The target is Prp, a cysteine protease of Bacillota bacteria that processes a ribosomal protein. The site in question is a patch of helical surface bordered by loops, offering nonpolar side chains, a few charges and exposed backbone.

Target sequence: MIRAAFAEQNGNLIGFSIQGHALFDEYGRDIVCAAVTSAVQLTANGITEVVGERAQVDVKENEISFRLSKDCRSKEAFQFLKALYLHLDLLRQDYSGTIDITISEV

Starting design, a helical minibinder of 63 residues: NPVTGTDLAATIAFAQVNIERYGGDQEALKRDFLEFAREQLGEEIAERMAPVFDEFFEIVASQ

The predicted pose of the binder on its target:
Amino acid sequence: MIRAAFAEQNGNLIGFSIQGHALFDEYGRDIVCAAVTSAVQLTANGITEVVGERAQVDVKENEISFRLSKDCRSKEAFQFLKALYLHLDLLRQDYSGTIDITISEV
Amino acid sequence: NPVTGTDLAATIAFAQVNIERYGGDQEALKRDFLEFAREQLGEEIAERMAPVFDEFFEIVASQ
């Protein structure tokens, strides 16, 4: 089970925390985990390297967290996070019981 | 059941993460992918994804 928690502020997604078994050690054998990790990498690189926004990134054994800077007003960065949310929701719909998604106002 | 964009994404992600570990052995990679898909996602989804895997590696092999 992968748990994706998105943070929302003023109608924009501003960050996420993704938890799951073997995100780094065994994600190669977990098909859905591999797909989620790839999408997260694309999103993080797109925001930091293509858009050029700063973000706080925290990587633990079973958790990846990403948060835009407090003063970020980049529509492009918000769109990357929205695209990630949509992609994970499509994965959840196609692969029932593999992903849990939440959104919380912060 | 039609193949989805998420089926393509999941197949490519699995192959990219694992192909070097398998020494480029596409048959072993496919075998393990389908076994994991049956265990994790069920027989119906695994059957749906099998031709996506074949098509992806057919394209790569034609390079």

All structures and binding changes here are computed predictions, not measurements.

At one end of the site, target G28, R29 and I31 meet the binder's first and second helices. At the other, target L90, L91, D94 and Y95 meet the start of the first helix, and Y95 also touches the second and third. Each candidate is made by editing the template, meaning the best design so far, so edited positions always belong to the binder.

Would T to K at position 4, D to Y at position 7 and L to S at position 41 hurt the binder's grip on the target?

Prediction: Yes, they would weaken it greatly. In the template, binder T4 hydrogen bonds to target D94, while binder D7 hydrogen bonds to target Y95 and binder L41 rests against it. The candidate cannot be placed reliably, perhaps because these neighbouring supports all change at once.

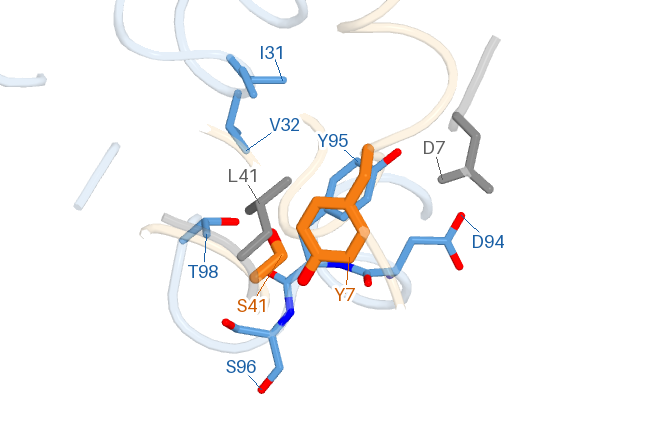
D to Y at position 7 and L to S at position 41, laid onto the template's pose near target I31, D94 and Y95, with old side chains gray, new ones orange and target residues blue. These views use one predicted model apiece and draw its polar contacts as dashes; some don't hold up in repeat predictions, and the text doesn't count them.

Could A to L at position 13 and F to W at position 36 give the binder a tighter hold?

Prediction: No, a far looser one. Binder A13 originally lies against target A34, and binder F36 against target R29 and I31. Both replacements are larger, so crowding is plausible, although no trustworthy arrangement emerges to confirm it.

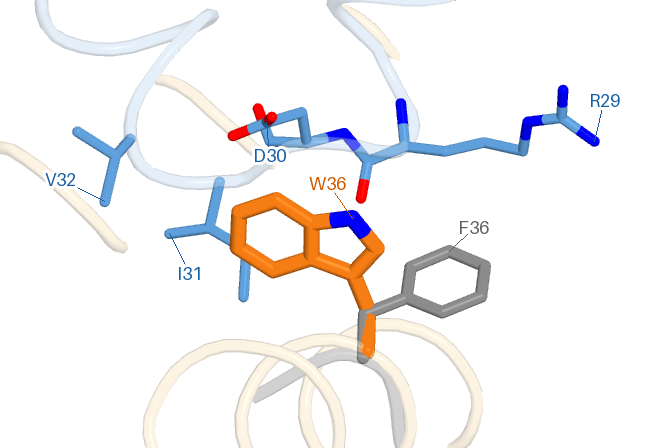
F to W at position 36, laid onto the template's pose beside target R29, D30 and I31.

What would you expect V to Q at position 17 and M to F at position 49 to do to binding, if anything?

Prediction: Probably weaken it sharply. Binder V17 only grazes target G28, and binder M49 only grazes target I31 and Y95. The candidate's placement is uncertain, and such faint original contacts do not explain the loss.

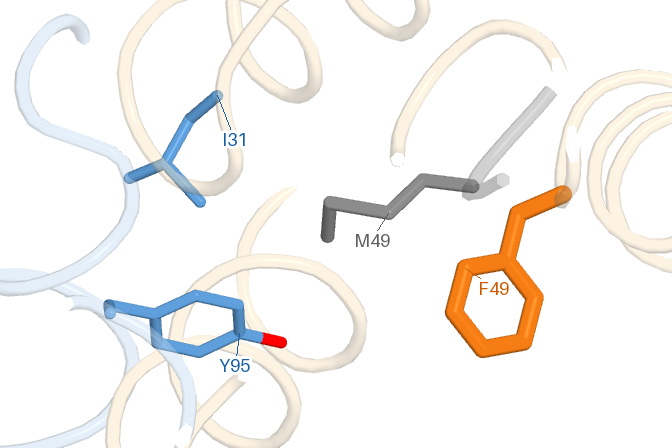
M to F at position 49, laid onto the template's pose near target I31 and Y95.

Would V to Q at position 17, F to L at position 36 and P to Q at position 51 hurt the binder's grip?

Prediction: No, they would improve it greatly, and this candidate becomes the template. On the first helix, Q17 now packs against target A34 and hydrogen bonds to its backbone, which valine's side chain cannot do. Binder F14 also gains contact with that alanine. Binder L36 keeps the packing against target R29 but not I31, and position 51 stays out of contact. The new hydrogen bond is a likely contributor, but the preceding candidate also carries Q17, so the accompanying edits matter.

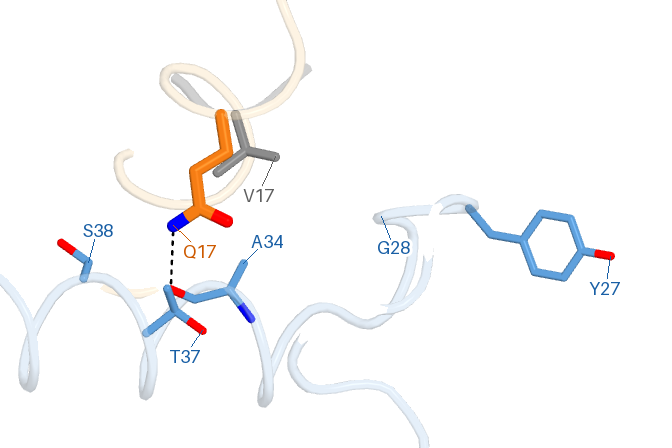
V to Q at position 17, with target G28, A34, T37 and S38.

Could A to V at position 10, Q to I at position 17 and I to R at position 45 tighten the hold?

Prediction: No, it becomes much looser. In the template, binder A10 sits close to target I31, A35 and Y95, and binder I45 leans on that tyrosine. The new contacts are uncertain, but isoleucine cannot make Q17's side-chain hydrogen bond, and arginine brings charge to a nonpolar contact.

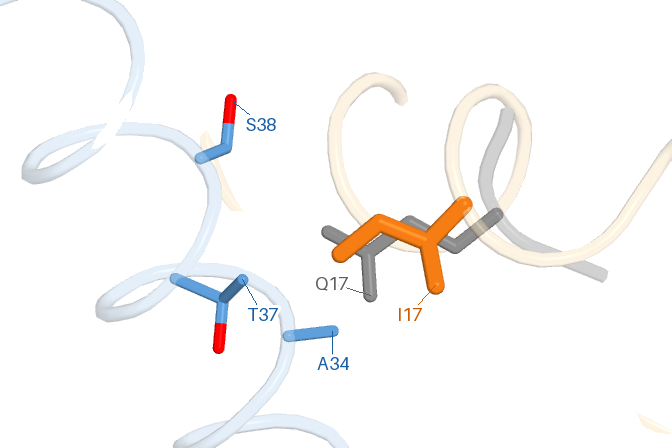
Q to I at position 17, with target A34, T37 and S38.

How would you expect D to N at position 7, Q to N at position 17 and L to F at position 41 to affect binding?

Prediction: Probably weaken it severely. No dependable complex results. Asparagine may be too short to reach target A34 from position 17, and phenylalanine may crowd the spot where binder L41 meets target I31 and Y95.

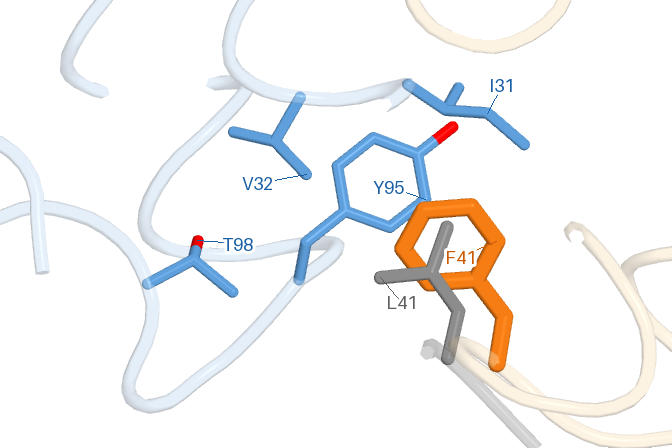
L to F at position 41, among target I31, V32, Y95 and T98.

Would V to P at position 3 and F to A at position 56 hurt the grip on the target?

Prediction: No, they would improve it, and both edits are carried forward. Position 3 in the opening loop and position 56 in the third helix make no lasting target contact before or after. Binder D7 comes close to the like-charged target D94, hardly an obvious benefit, so the contacts leave this gain unexplained.

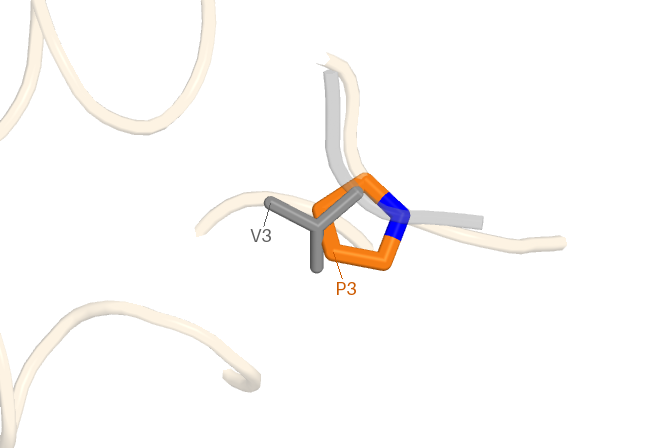
V to P at position 3, with no target residue near enough to draw.

Could T to M at position 4, D to I at position 7 and R to M at position 21 give a tighter hold?

Prediction: No, a much weaker one. Binder T4, D7 and R21 hydrogen bond to target D94, Y95 and the backbone of Y27, respectively. Nonpolar side chains are poor substitutes in those bonds, which may be why the candidate finds no convincing fit.

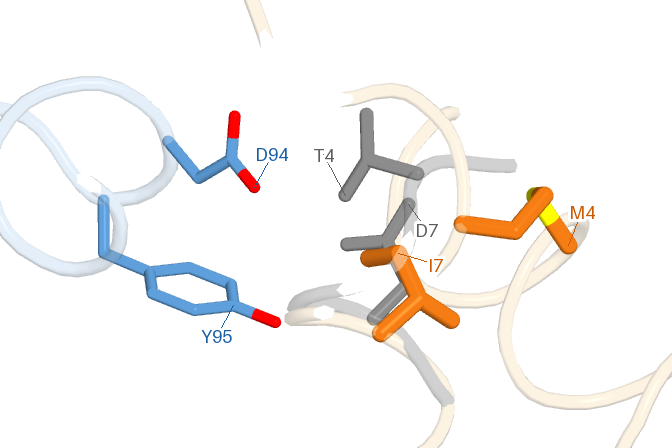
D to I at position 7 and T to M at position 4, beside target D94 and Y95.

What effect on binding, if any, would you expect from Q to R at position 17 and N to M at position 18?

Prediction: Probably a large loss. The amides of binder Q17 and N18 hydrogen bond to the target backbone at A34 and G28. Longer side chains with different end groups may not suit that geometry, though their placement is too uncertain to tell.

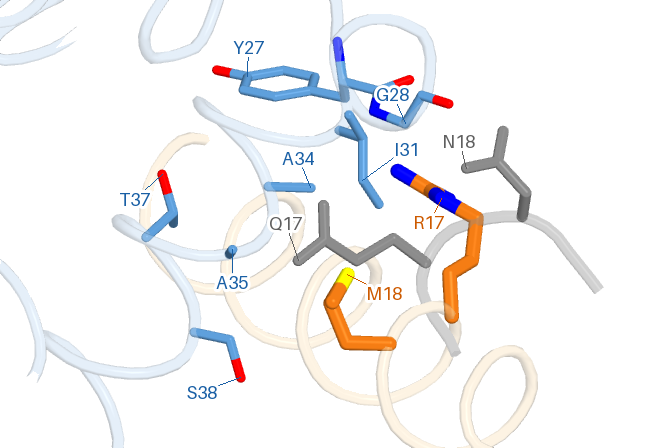
Q to R at position 17 and N to M at position 18, near target Y27, G28, A34 and S38.

Would T to M at position 6, A to Y at position 10 and Q to R at position 40 hurt the binder's grip?

Prediction: Yes, badly. Binder T6 packs against target L90 and L91 and hydrogen bonds to D94, while binder Q40 bonds to the backbone of target R29 and I31. The candidate has no reliable docked position. Disturbing those bonds while fitting a ring into alanine's space could account for that.

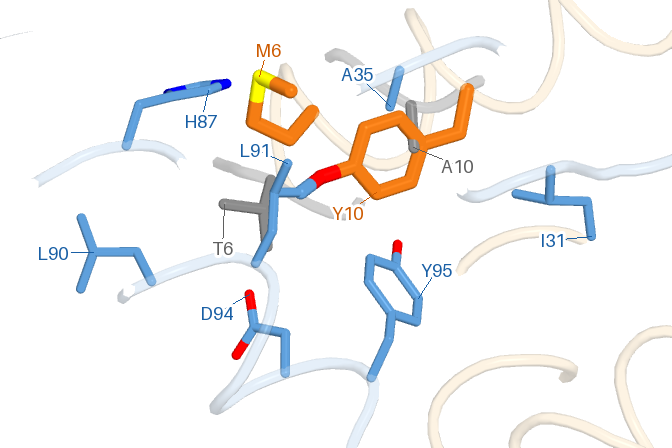
T to M at position 6 and A to Y at position 10, near target I31, L90, L91, D94 and Y95.

Could Q to Y at position 17 and Q to R at position 40 strengthen the binder's hold?

Prediction: No, the hold loosens. Binder Y17 trades the bond to target A34 for bonds to target Q41 and the S38 backbone, and spreads across target Y27, G28, A34 and S38. Binder R40, however, loses glutamine's backbone bonds and merely brushes target D30, while binder L36 shifts from target R29 to I31. The loss at position 40 may outweigh whatever tyrosine adds.

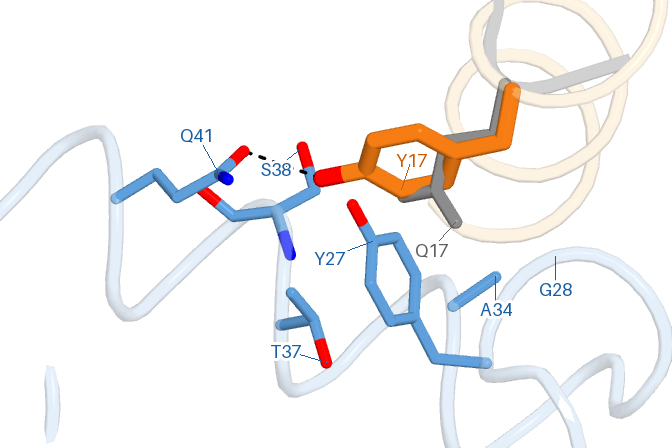
Q to Y at position 17, with target Y27, G28, A34, S38 and Q41.

What would you expect M to L at position 49, E to R at position 55 and A to V at position 61 to do to binding?

Prediction: Probably strengthen it, so these third-helix edits join the template. Binder L49 touches target Y95 more lightly than methionine does, while binder A10 now packs against that ring. Positions 55 and 61 make no consistent target contact. A better fit around the tyrosine is possible, but no single edit can be credited.

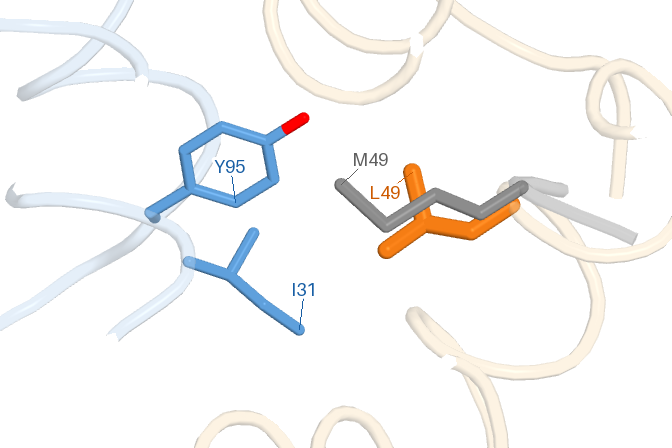
M to L at position 49, with target I31 and Y95.

Would G to P at position 5, T to A at position 11 and Q to A at position 63 hurt the grip?

Prediction: Yes, they would weaken it. None of these positions steadily touches the target in either design, yet binder D7 loses its backbone hydrogen bond with target Y95. Replacing flexible glycine with rigid proline may alter the start of the first helix, where D7 sits.

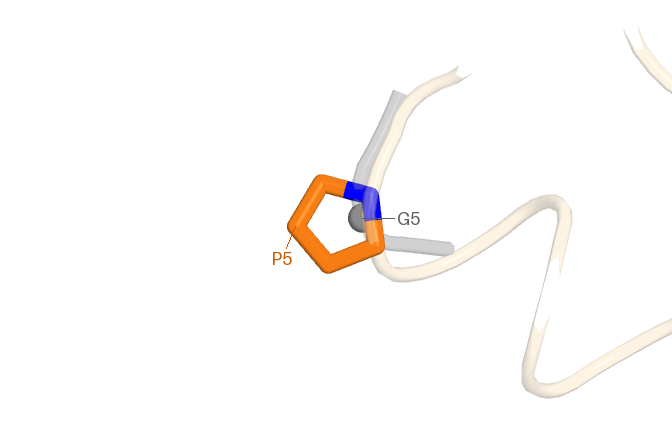
G to P at position 5, with no target residue close enough to show.

Could F to N at position 14, Y to R at position 22 and F to M at position 33 give the binder a firmer hold?

Prediction: No, a far weaker one. Binder F14 and F33 both press on target I31, and F14 also on target R29, which binder Y22 skims. The candidate lacks a credible bound arrangement, possibly because the target isoleucine loses its aromatic cover.

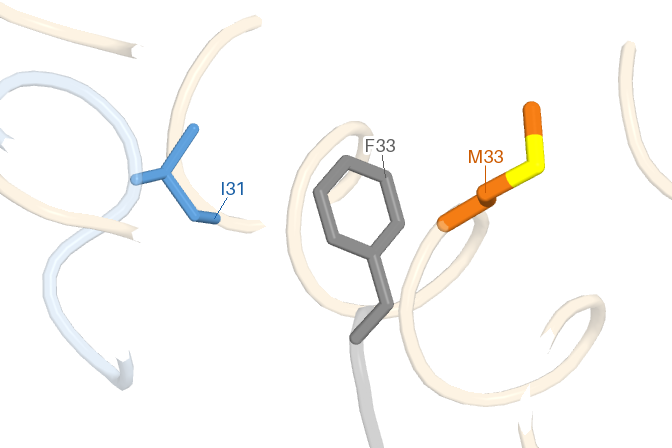
F to M at position 33, laid onto the template's pose beside target I31.

How should A to T at position 9, R to E at position 21 and Q to F at position 40 affect binding, if at all?

Prediction: Probably weaken it greatly. Binder F40 cannot replace glutamine's bonds to the backbone of target R29 and I31, and it falls out of steady contact. Positions 9 and 21 remain marginal contacts. Binder F14 gains packing against target D30, but binder D7 loses its backbone bond with target Y95. The missing hydrogen bonds are a likely cause.

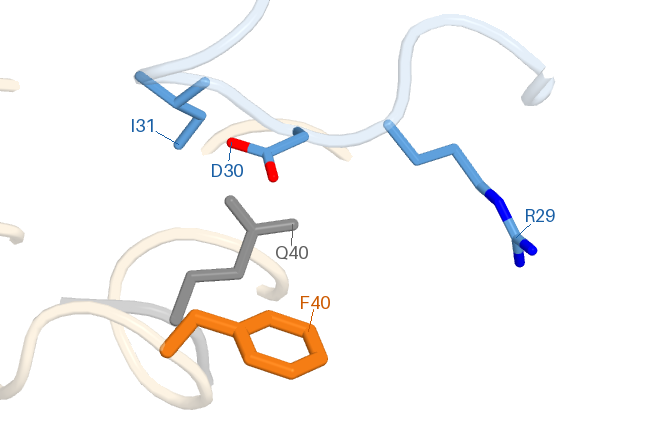
Q to F at position 40, with target R29, D30 and I31.

Would D to E at position 7, A to L at position 9 and F to I at position 14 hurt the binder's grip?

Prediction: Yes, severely. The candidate's contacts cannot be assigned with confidence. Glutamate keeps the charge but may overshoot target Y95, leucine adds bulk near target H87, and isoleucine removes the ring lying against target R29 and I31.

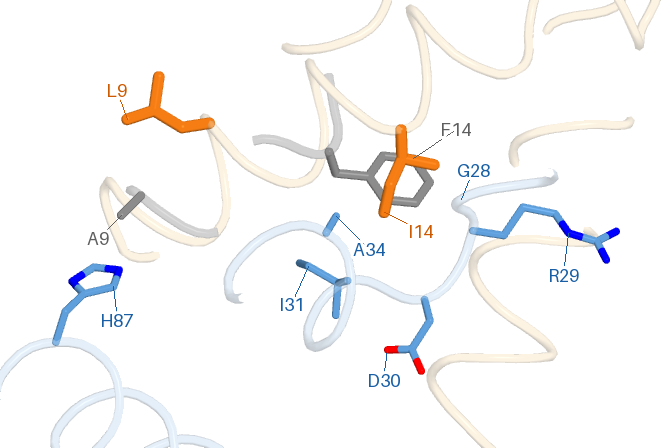
F to I at position 14 and A to L at position 9, near target R29, I31, A34 and H87.

Could F to Y at position 14 and L to M at position 41 tighten the hold on the target?

Prediction: No, they loosen it. Binder Y14 hydrogen bonds to the backbone of target G28 and packs against target G28, I31 and A34, but no longer R29. Binder M41 keeps leucine's partners, target I31 and Y95, and binder L36 gains contact with that isoleucine. The contacts offer no clear reason for the decline.

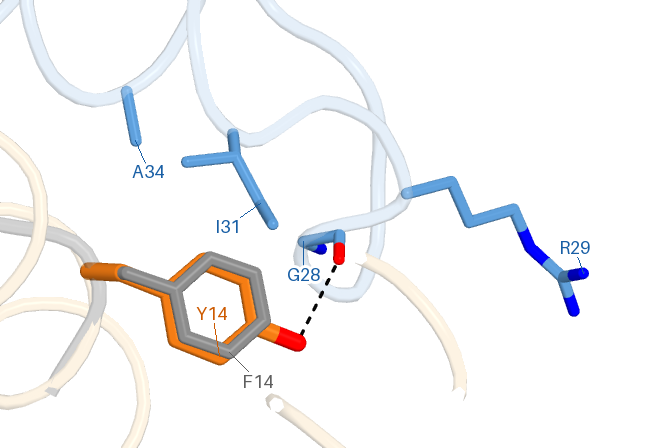
F to Y at position 14, with target G28, R29, I31 and A34.

What would you expect A to V at position 9, L to F at position 49 and R to E at position 55 to do to binding?

Prediction: Probably weaken it sharply. Packing nevertheless increases: binder V9 settles against target H87, binder F49 against target I31 and Y95, and binder L41 against target V32. Position 55 stays out of contact. These gains do not explain the loss, though added bulk may strain places where the template touches only lightly.

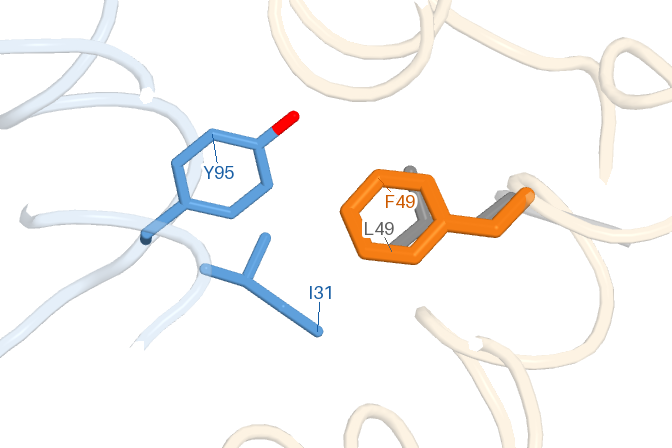
L to F at position 49, beside target I31 and Y95.

Would D to H at position 7, A to S at position 13 and R to P at position 48 hurt the grip?

Prediction: Yes, greatly. Binder H7 removes the like-charge pairing with target D94 and packs against target D94 and Y95, keeping a hydrogen bond to the tyrosine but losing the backbone one. Binder S13 gains a bond to target S38, while binder P48 loses arginine's light touch on target D94 and Y95. The lost backbone bond, or proline disturbing the third helix, may be responsible.

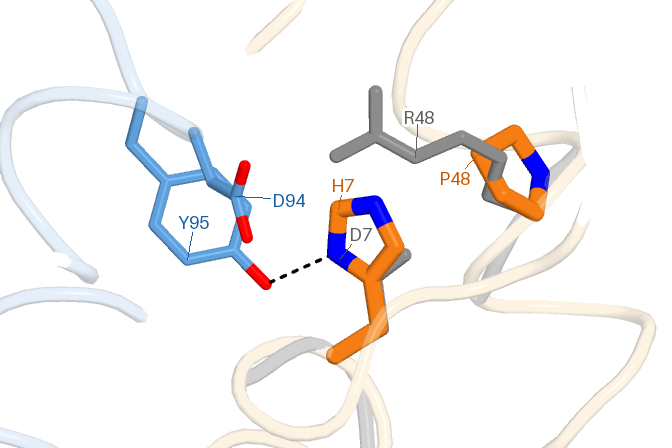
D to H at position 7 and R to P at position 48, near target D94 and Y95.

The best design overall is the template established by the edits at positions 49, 55 and 61, and it is predicted to bind far better than the start. It carries binder P3, Q17, L36, L49, Q51, R55, A56 and V61.

Its sequence: NPPTGTDLAATIAFAQQNIERYGGDQEALKRDFLELAREQLGEEIAERLAQVFDRAFEIVVSQ

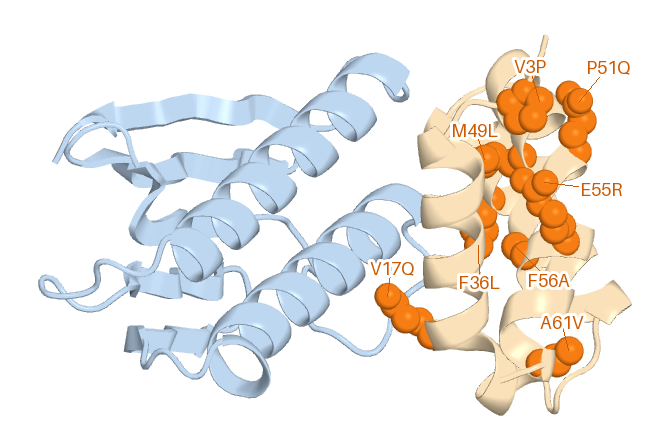
The whole final complex, with the target pale blue, the binder pale orange and side chains that differ from the start shown as orange spheres.

Because every candidate combines edits, the preferences at single positions are inferences. The predictions favor binder amides that reach the target's backbone: Q17 to target A34, N18 to target G28, and Q40 to target R29 and I31. They also favor nonpolar packing, with binder F14, F33 and L41 around target I31, binder L36 against target R29, and binder A10, L41 and I45 around target Y95. Short polar side chains complete that end, with binder T4 and T6 bonding to target D94 and binder D7 to target Y95. Despite the nearby like charge, every candidate that replaces D7 fares far worse.

The predictions favor keeping alanine at binder positions 9, 10 and 13, and leucine over phenylalanine at position 49. They go against trading the hydrogen-bonding side chains for nonpolar ones, placing proline at helical positions 5 or 48, and adding bulk merely to gain contacts.